# Substitutions in a nanobody against a YchJ family protein

The starting design is a 115-residue nanobody that meets its target, a YchJ family protein from Actinomycetes, through CDR3, nearby framework and parts of CDR1 and CDR2.

Target: MSRLSSDRCPCDSGMVFGSCCEPIIRRVKNAPTAQALMRSRYSAFCVGDCEYLLYSWAPETAPDDLELDEDLRWERLEILDTSQGGLWDQFGTVSFVAHYCFVDNSQARGLQREISNFRRYEGRWVYVDGVVS

Starting nanobody: QVQLQESGGGLVQAGGSLRLSCAASGSDVSKNLVTWYRQAPGKQREWVATMLPSGRKLYASSVEGRFTLSRDNAKNTVYLQMNSLKPEDTAVYYCNLLEHMVLYWGQGTQVTVSS

Backbone model:
């Protein structure tokens, strides 16, 4: 993990990491919306921050431990749609496509399309589960 | 806790057939992407085929028409039926499962096609 605060945020928001996902991943502030939480989790997958991924997972669905594949490189996030998930909502969904390749072969590419469910847990947004397509 | 086990590899003459299995535990093959890759010695891994949760099947052009995916939900297993095998299909075949951006790999199974 070698992402500087001045680097482009991995989540493809167009902002720098330090002004987008980094403060959320470092727990300086909570994600204000379900979309912001999704972007922060995507960025955490990109930088390999397993502790933040588990922290931002709903307790009922979180894995007991988490190991990420070192050869998997997430390249692009595309937010397709959201439903609810605003400042005052208790539930929200985010539909997205995440594109990946492998470090040892950037031509070996794929994507994951998912509709993810989010909810409040002790005042903060957390990832619950999703439908992969 | 997610684990994948490939089986069904072996030595076969060109023109022959094999069926590979990818058995999963700790995750549901019917709800996640399951993909076959292959890697020959000294070469980069190559995408072979993907089973989508919907049951839609995608194939690399090099194997389309010869390889067929299927899924047995009761056994939590994805199969790759490989027909009309060629020496160029010789490789270690790996399955993976992608569950909410977490990728799990099996150990691989060797397929060797002799001429």
């Amino acid at each position: 993990m070698s992402r500087l605060s001045s680097d482009r945020c991995p989540c493809d928001s167009g902002m720098v990491f330090g002004s987008c996902c980094e403060p959320i991943i470092r727990r300086v502030k909570n994600a204000p919306t379900a979309q912001a939480l999704m972007r922060s989790r995507y960025s955490a997958f990109c930088v390999g921050d397993c502790e933040y991924l588990l922290y931002s997972w709903a307790p009922e669905t979180a894995p007991d431990d988490l190991e990420l594949d070192e050869d998997l490189r997430w390249e692009r996030l595309e937010i397709l749609d959201t439903s609810q998930g605003g400042l005052w909502d208790q539930f929200g969904t985010v539909s997205f496509v995440a594109h990946y390749c492998f470090v040892d072969n950037s031509q070996a590419r794929g994507l994951q399309r998912e509709i993810s469910n989010f909810r409040r847990y002790e005042g903060r947004w957390v990832y619950v589960d999703g439908v992969v397509s | 806790q997610v684990q994948l086990q490939e089986s069904g590899g072996g030595l076969v003459q060109a023109g022959g057939s094999l069926r590979l299995s990818c058995a999963a535990s700790g995750s549901d093959v019917s709800k996640n992407l399951v993909t076959w890759y292959r890697q020959a010695p000294g070469k980069q891994r190559e995408w072979v085929a993907t089973m989508l949760p919907s049951g839609r099947k995608l194939y690399a052009s090099s194997v389309e028409g010869r390889f067929t995916l299927s899924r047995d939900n009761a056994k939590n297993t994805v199969y790759l039926q490989m027909n009309s095998l060629k020496p160029e299909d010789t490789a270690v075949y790996y399955c993976n499962l992608l569950e909410h951006m977490v990728l799990y790999w099996g150990q691989g199974t060797q397929v060797t096609v002799s001429s």

Numbering is sequential along each chain, not an antibody scheme. Every structure and binding effect described here is computed, not measured.

CDR3 rests Met101 against target Tyr42, Phe45 and Trp74, while framework Arg45 forms salt bridges with target Asp71 and Asp104. Each round alters the reference, the best nanobody so far.

## Round 1: p.Leu52Arg + p.Leu98Glu

Leu52 grazes target Ser133, and Leu98 lies against target Trp74, Tyr100 and Gln112. What if both become charged?

Prediction: A large predicted loss, with no reliable placement of the nanobody. Burying glutamate among aromatic rings may be costly, though neither substitution is tested alone.

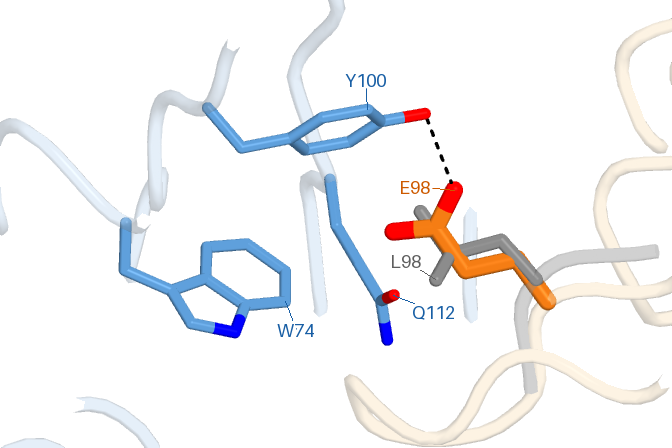
p.Leu98Glu with target Trp74, Tyr100 and Gln112 (old side chain gray, new orange, target blue). Only one of the repeated predictions is pictured each time, with dashes for its possible hydrogen bonds; a bond that most other predictions lack is treated as absent in the text.

## Round 2: p.Asn32Ser

Asn32 in CDR1 only brushes target Val132. Does shortening it matter?

Prediction: Predicted binding is weaker. Ser32 finds no lasting partner and the nanobody moves, losing the hydrogen bond from its His100 to target Arg41. Asparagine may help support the original orientation.

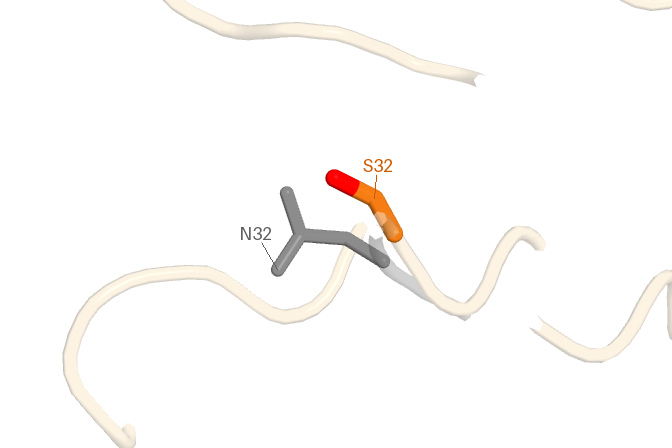
p.Asn32Ser, with the old nanobody overlaid on the new pose.

## Round 3: p.Lys31Tyr + p.Asn32Ser

Lys31, like Asn32, skims target Val132. What if tyrosine here accompanies the serine?

Prediction: Predicted binding is stronger, and this becomes the reference. Tyr31 covers target Val132 and Ser133, and the nanobody repositions, bringing Leu33 onto target Leu72, Tyr100 and Phe102. Since serine alone is unfavorable, the ring probably drives the gain.

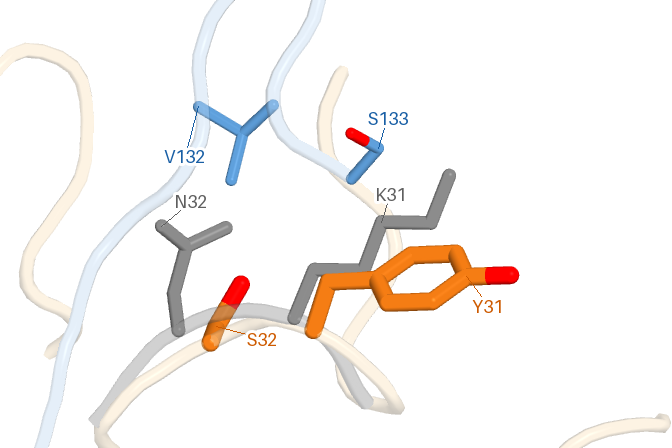
p.Lys31Tyr + p.Asn32Ser near target Val132 and Ser133, with the old nanobody overlaid on the new pose.

## Round 4: p.Leu103Val

Leu103 in CDR3 lies along target loop residues Glu67, Leu68 and Asp69. Is valine enough?

Prediction: The substitution is predicted to impair binding. A backbone hydrogen bond to target Glu67 survives, but packing against that residue goes, probably because valine is shorter.

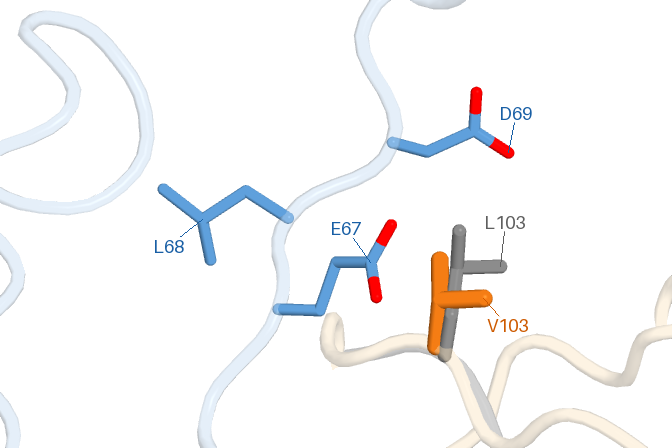
p.Leu103Val with target Glu67, Leu68 and Asp69.

## Round 5: p.Leu33Tyr + p.Leu52Ala

Leu33 touches target Leu72, Tyr100 and Phe102, and Leu52 shares that phenylalanine. What if the first grows and the second shrinks?

Prediction: The pair is predicted to destabilize the complex. The nanobody shifts, Tyr33 lands on target Leu111, Gln112, Val132 and Ser133, and Ala52 loses contact. These new contacts apparently cannot replace the hydrophobic cluster.

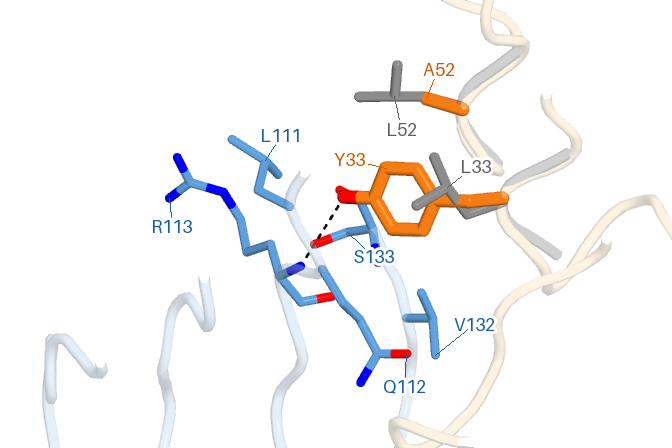
p.Leu33Tyr + p.Leu52Ala near target Leu111, Gln112, Val132 and Ser133, with the old nanobody overlaid on the new pose.

## Round 6: p.Leu33Phe

Can phenylalanine take Leu33's place against target Leu72, Tyr100 and Phe102?

Prediction: Predicted binding is far weaker, and no dependable arrangement emerges. Together with the tyrosine result, this suggests too little room for an aromatic ring.

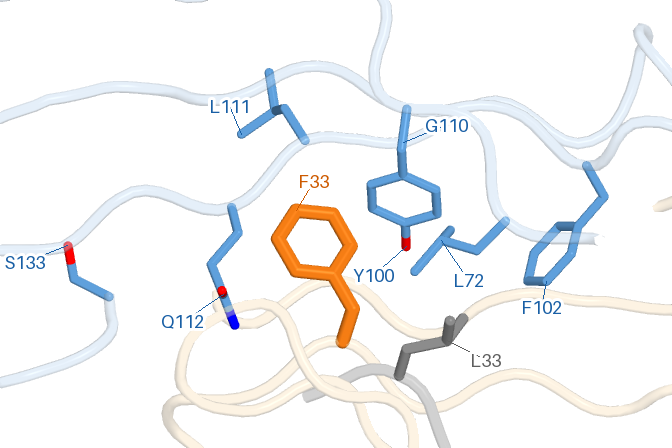
p.Leu33Phe with target Leu72, Tyr100 and Phe102.

## Round 7: p.Tyr31Gly

Tyr31 covers target Val132 and Ser133. What happens without its side chain?

Prediction: A large predicted loss follows. Gly31 hardly reaches the target, and Leu52 leaves target Phe102. Lost packing and a more flexible CDR1 could both contribute.

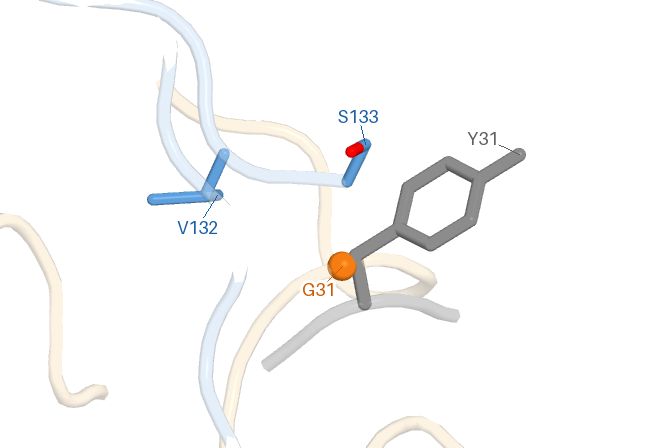
p.Tyr31Gly with target Val132 and Ser133.

## Round 8: p.Leu52Ala

Leu52 in CDR2 leans on target Phe102. How does alanine fare alone?

Prediction: It is predicted to impair binding severely, more than when paired with Tyr33. Ala52 makes no persistent contact, suggesting that this position needs hydrophobic reach.

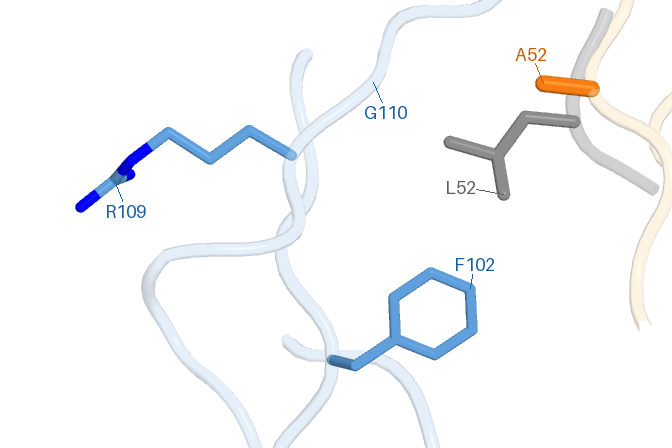
p.Leu52Ala with target Phe102, Arg109 and Gly110.

## Round 9: p.Leu98Ile + p.Leu103Phe

Leu98 contacts target Leu72 and Trp74 and hydrogen-bonds through its backbone to target Gln112. Leu103 follows target residues 67–69. What do different hydrophobic shapes do?

Prediction: They are predicted to destabilize the complex greatly. The nanobody reorients, Phe103 moves onto target Leu72, Trp74 and Tyr100, and Ile98 touches only target Gln112. The ring may displace its CDR3 partner, but the effects are inseparable.

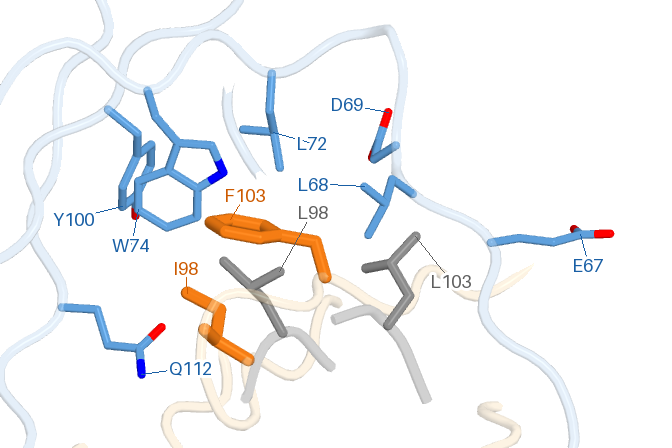
p.Leu98Ile + p.Leu103Phe with target Leu68, Leu72, Trp74 and Gln112.

## Round 10: p.Glu99Ala

Glu99 in CDR3 rests against target Val132. What does trimming it to alanine do?

Prediction: It is predicted to improve binding, giving a new reference. Ala99 only grazes target Gln112 and Val132, while Met101 gains contact with target Phe96. Removing a charge beside a nonpolar residue plausibly helps CDR3 settle.

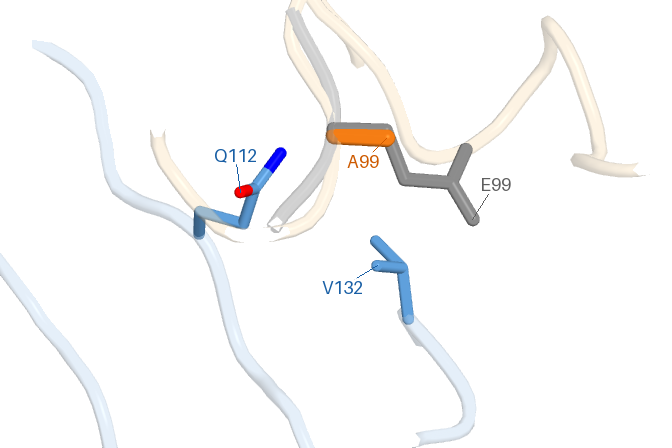
p.Glu99Ala with target Gln112 and Val132.

## Round 11: p.Ala99Thr + p.His100Leu

Ala99 skims target Gln112 and Val132, while His100's side chain hydrogen-bonds to target Glu114 and Tyr127. How do threonine and leucine compare?

Prediction: Predicted binding is weaker. Thr99 adds no contact, and Leu100 lies against target Glu114 and residues 130–132 without side-chain hydrogen bonds. Lost polar pairing may matter, although threonine could also contribute.

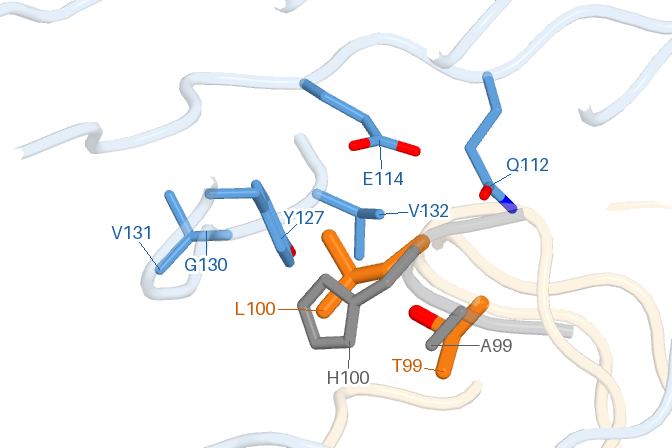
p.Ala99Thr + p.His100Leu with target Gln112, Glu114, Tyr127 and Val132.

## Round 12: p.Ser32Val + p.Leu103Glu

Ser32 lightly touches target Gln112 and Val132, and Leu103 borders target Glu67 and Asp69. What follows from valine and glutamate?

Prediction: The predicted loss is large. Val32 meets target Val132, but Glu103 sits close to both target acids. Repulsion is a likely cause, though not isolated.

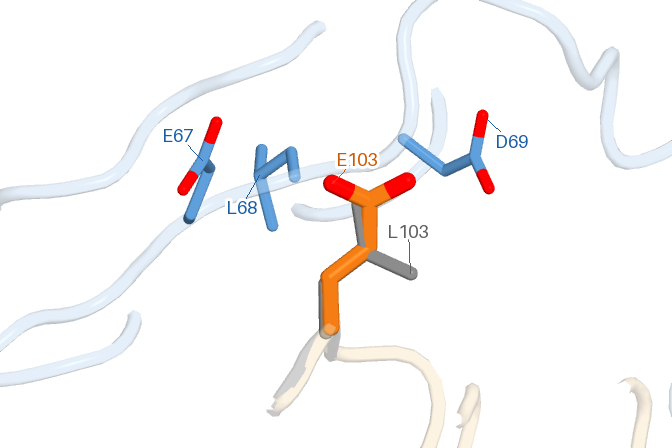
p.Leu103Glu with target Glu67, Leu68 and Asp69.

## Round 13: p.Ser32Tyr + p.His100Tyr

Ser32 sits near target Gln112 and Val132, and His100 bonds to target Glu114 and Tyr127. Can both positions hold tyrosine?

Prediction: Predicted binding is much weaker, with no trustworthy placement. Either larger side chain might crowd the interface.

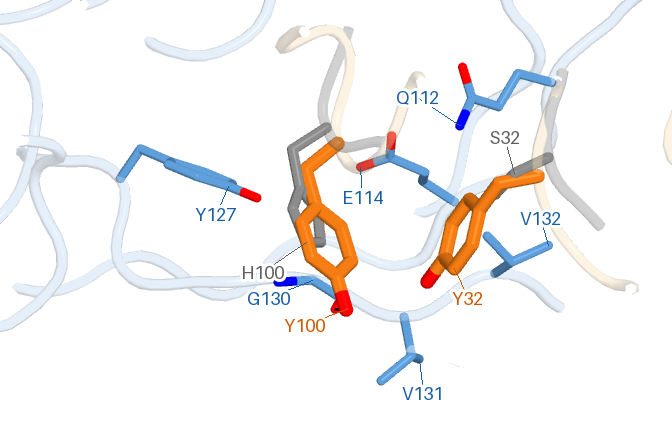
p.Ser32Tyr + p.His100Tyr with target Gln112, Glu114, Tyr127 and Val132.

## Round 14: p.Tyr31Leu + p.Leu98Ile

Tyr31 covers target Val132 and Ser133, while Leu98 engages target Trp74 and Gln112. Can leucine and isoleucine stand in?

Prediction: The pair is predicted to impair binding. Leu31 keeps the same partners, and Ile98 contacts target Leu72, Trp74, Tyr100 and Phe102 as the nanobody shifts. The backbone hydrogen bond to target Gln112 disappears, as in round 9, hinting that isoleucine's branching fits poorly.

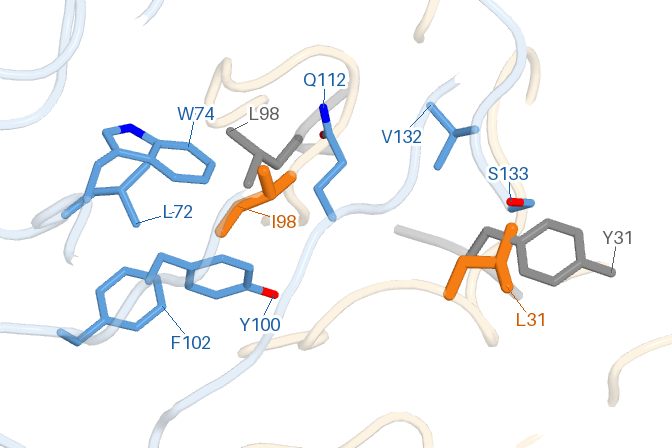
p.Tyr31Leu + p.Leu98Ile with target Trp74, Gln112, Val132 and Ser133.

## Round 15: p.Ser32Glu + p.Ala99Gln

Ser32 and Ala99 both brush target Gln112 and Val132. What about longer polar side chains?

Prediction: These are predicted to destabilize the complex markedly. Neither makes firm contact, and Met101 loses target Phe96 and Ala98. Polar bulk without partners may disturb CDR3.

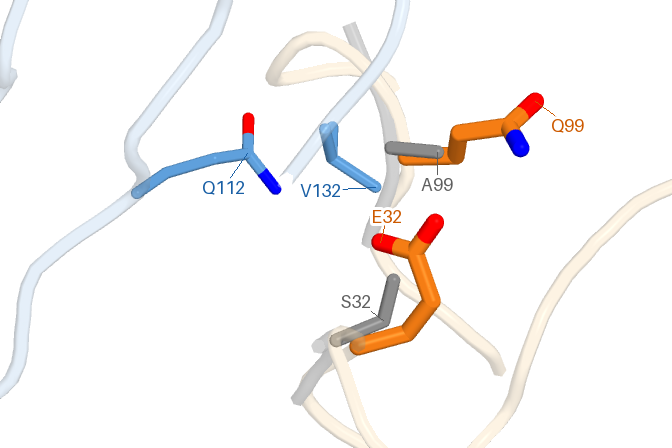
p.Ser32Glu + p.Ala99Gln with target Gln112 and Val132.

## Round 16: p.Val102Ile

Val102 in CDR3 nestles against target Phe45, Trp57 and Leu66. Does an extra carbon matter?

Prediction: Predicted binding is essentially unchanged, and the reference stays. Ile102 keeps the same partners. Nanobody His100 trades its hydrogen bonds with target Glu114 and Tyr127 for one to the backbone of target Gly130, so those bonds seem replaceable.

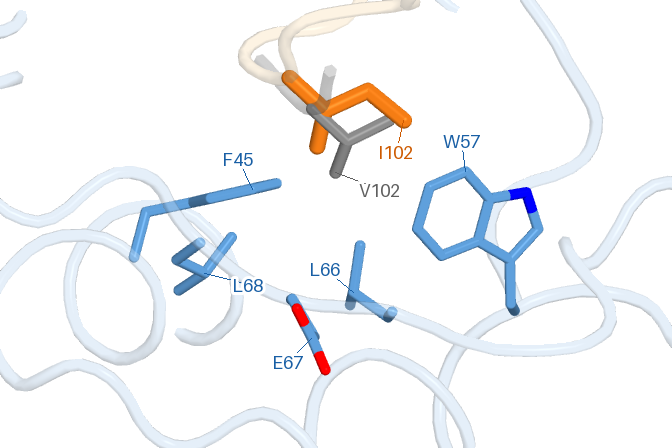
p.Val102Ile with target Phe45, Trp57 and Leu66.

## Round 17: p.Leu58Val

Leu58 in CDR2 also touches target Phe102. Can valine replace it?

Prediction: The result is a predicted loss, despite a new salt bridge from nanobody Arg45 to target Glu67. Val58 scarcely reaches the ring, so length probably matters.

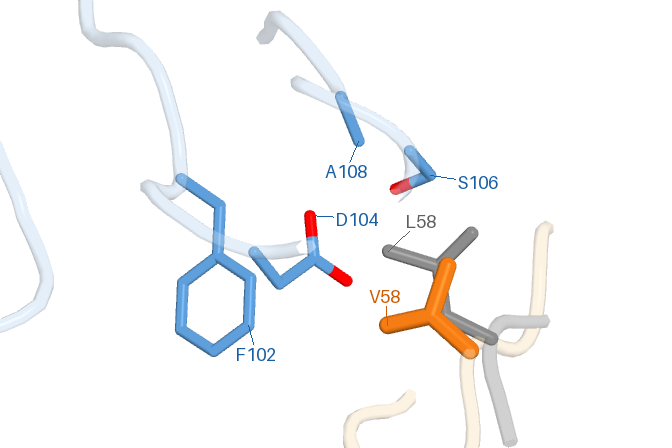
p.Leu58Val with target Phe102, Asp104, Ser106 and Ala108.

## Round 18: p.Leu33Pro + p.Leu52Met

Leu33 contacts target Leu72, Tyr100 and Phe102, the last shared with Leu52. How do proline and methionine fare?

Prediction: Together they are predicted to stabilize the complex, and become the reference. Pro33 lies against target Tyr100 and Phe102, Met52 reaches target Tyr100 and Ala108, and both Ser32 and Tyr31's backbone hydrogen-bond to target Gln112. Proline may stiffen CDR1 while flexible methionine fills adjacent space, but neither can be credited separately.

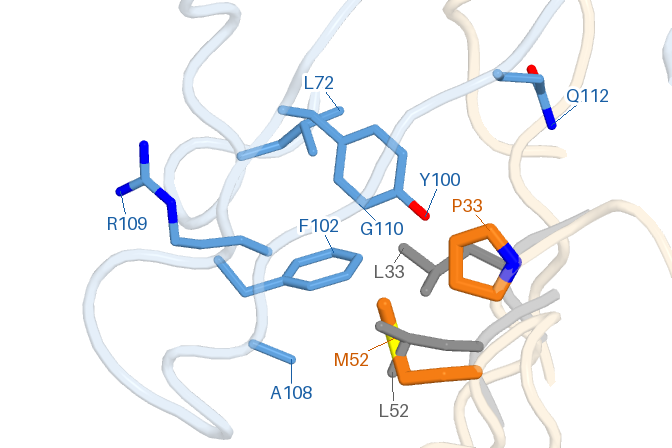
p.Leu33Pro + p.Leu52Met with target Tyr100, Phe102, Ala108 and Gln112.

## The final design

The best design carries p.Lys31Tyr + p.Asn32Ser + p.Leu33Pro + p.Leu52Met + p.Glu99Ala. Its interface is modelled confidently, and predicted binding is far stronger than at the start.

Final nanobody: QVQLQESGGGLVQAGGSLRLSCAASGSDVSYSPVTWYRQAPGKQREWVATMMPSGRKLYASSVEGRFTLSRDNAKNTVYLQMNSLKPEDTAVYYCNLLAHMVLYWGQGTQVTVSS

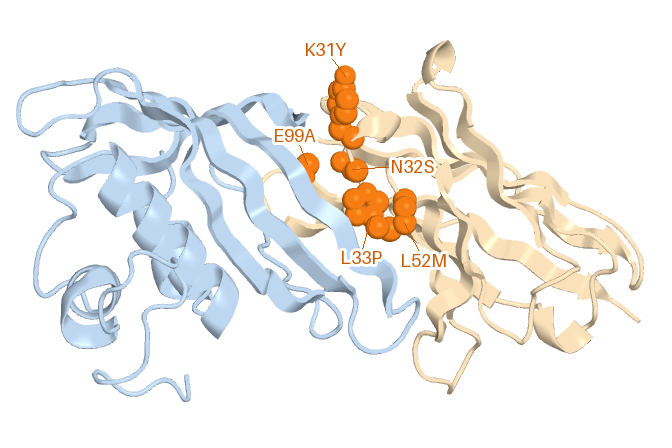
The final complex, target pale blue and nanobody pale orange, with side chains that differ from the start as orange spheres.

## What the target wants

The predictions favor hydrophobic cover for the target's strand residues Leu72, Trp74, Tyr100 and Phe102. The nanobody supplies it with leucine at 98 and compact proline at 33, paired with long methionine at 52. Leucine is preferred to valine at 58 and 103, and Tyr31 suits target Val132 and Ser133.

In CDR3, Met101, never varied, meets target Tyr42, Phe45 and Trp74, with valine or isoleucine acceptable at 102. Small Ala99 and hydrogen-bonding His100 fare best at their positions. Target Gln112 takes hydrogen bonds from Ser32 and the backbones of Tyr31 and Leu98.

The predictions argue against aromatic rings at nanobody position 33, glycine at 31 and alanine at 52. Less certainly, because the evidence comes from paired substitutions, they disfavor bulk at 32, glutamate or isoleucine at 98, and an acid at 103 beside the target's acidic loop.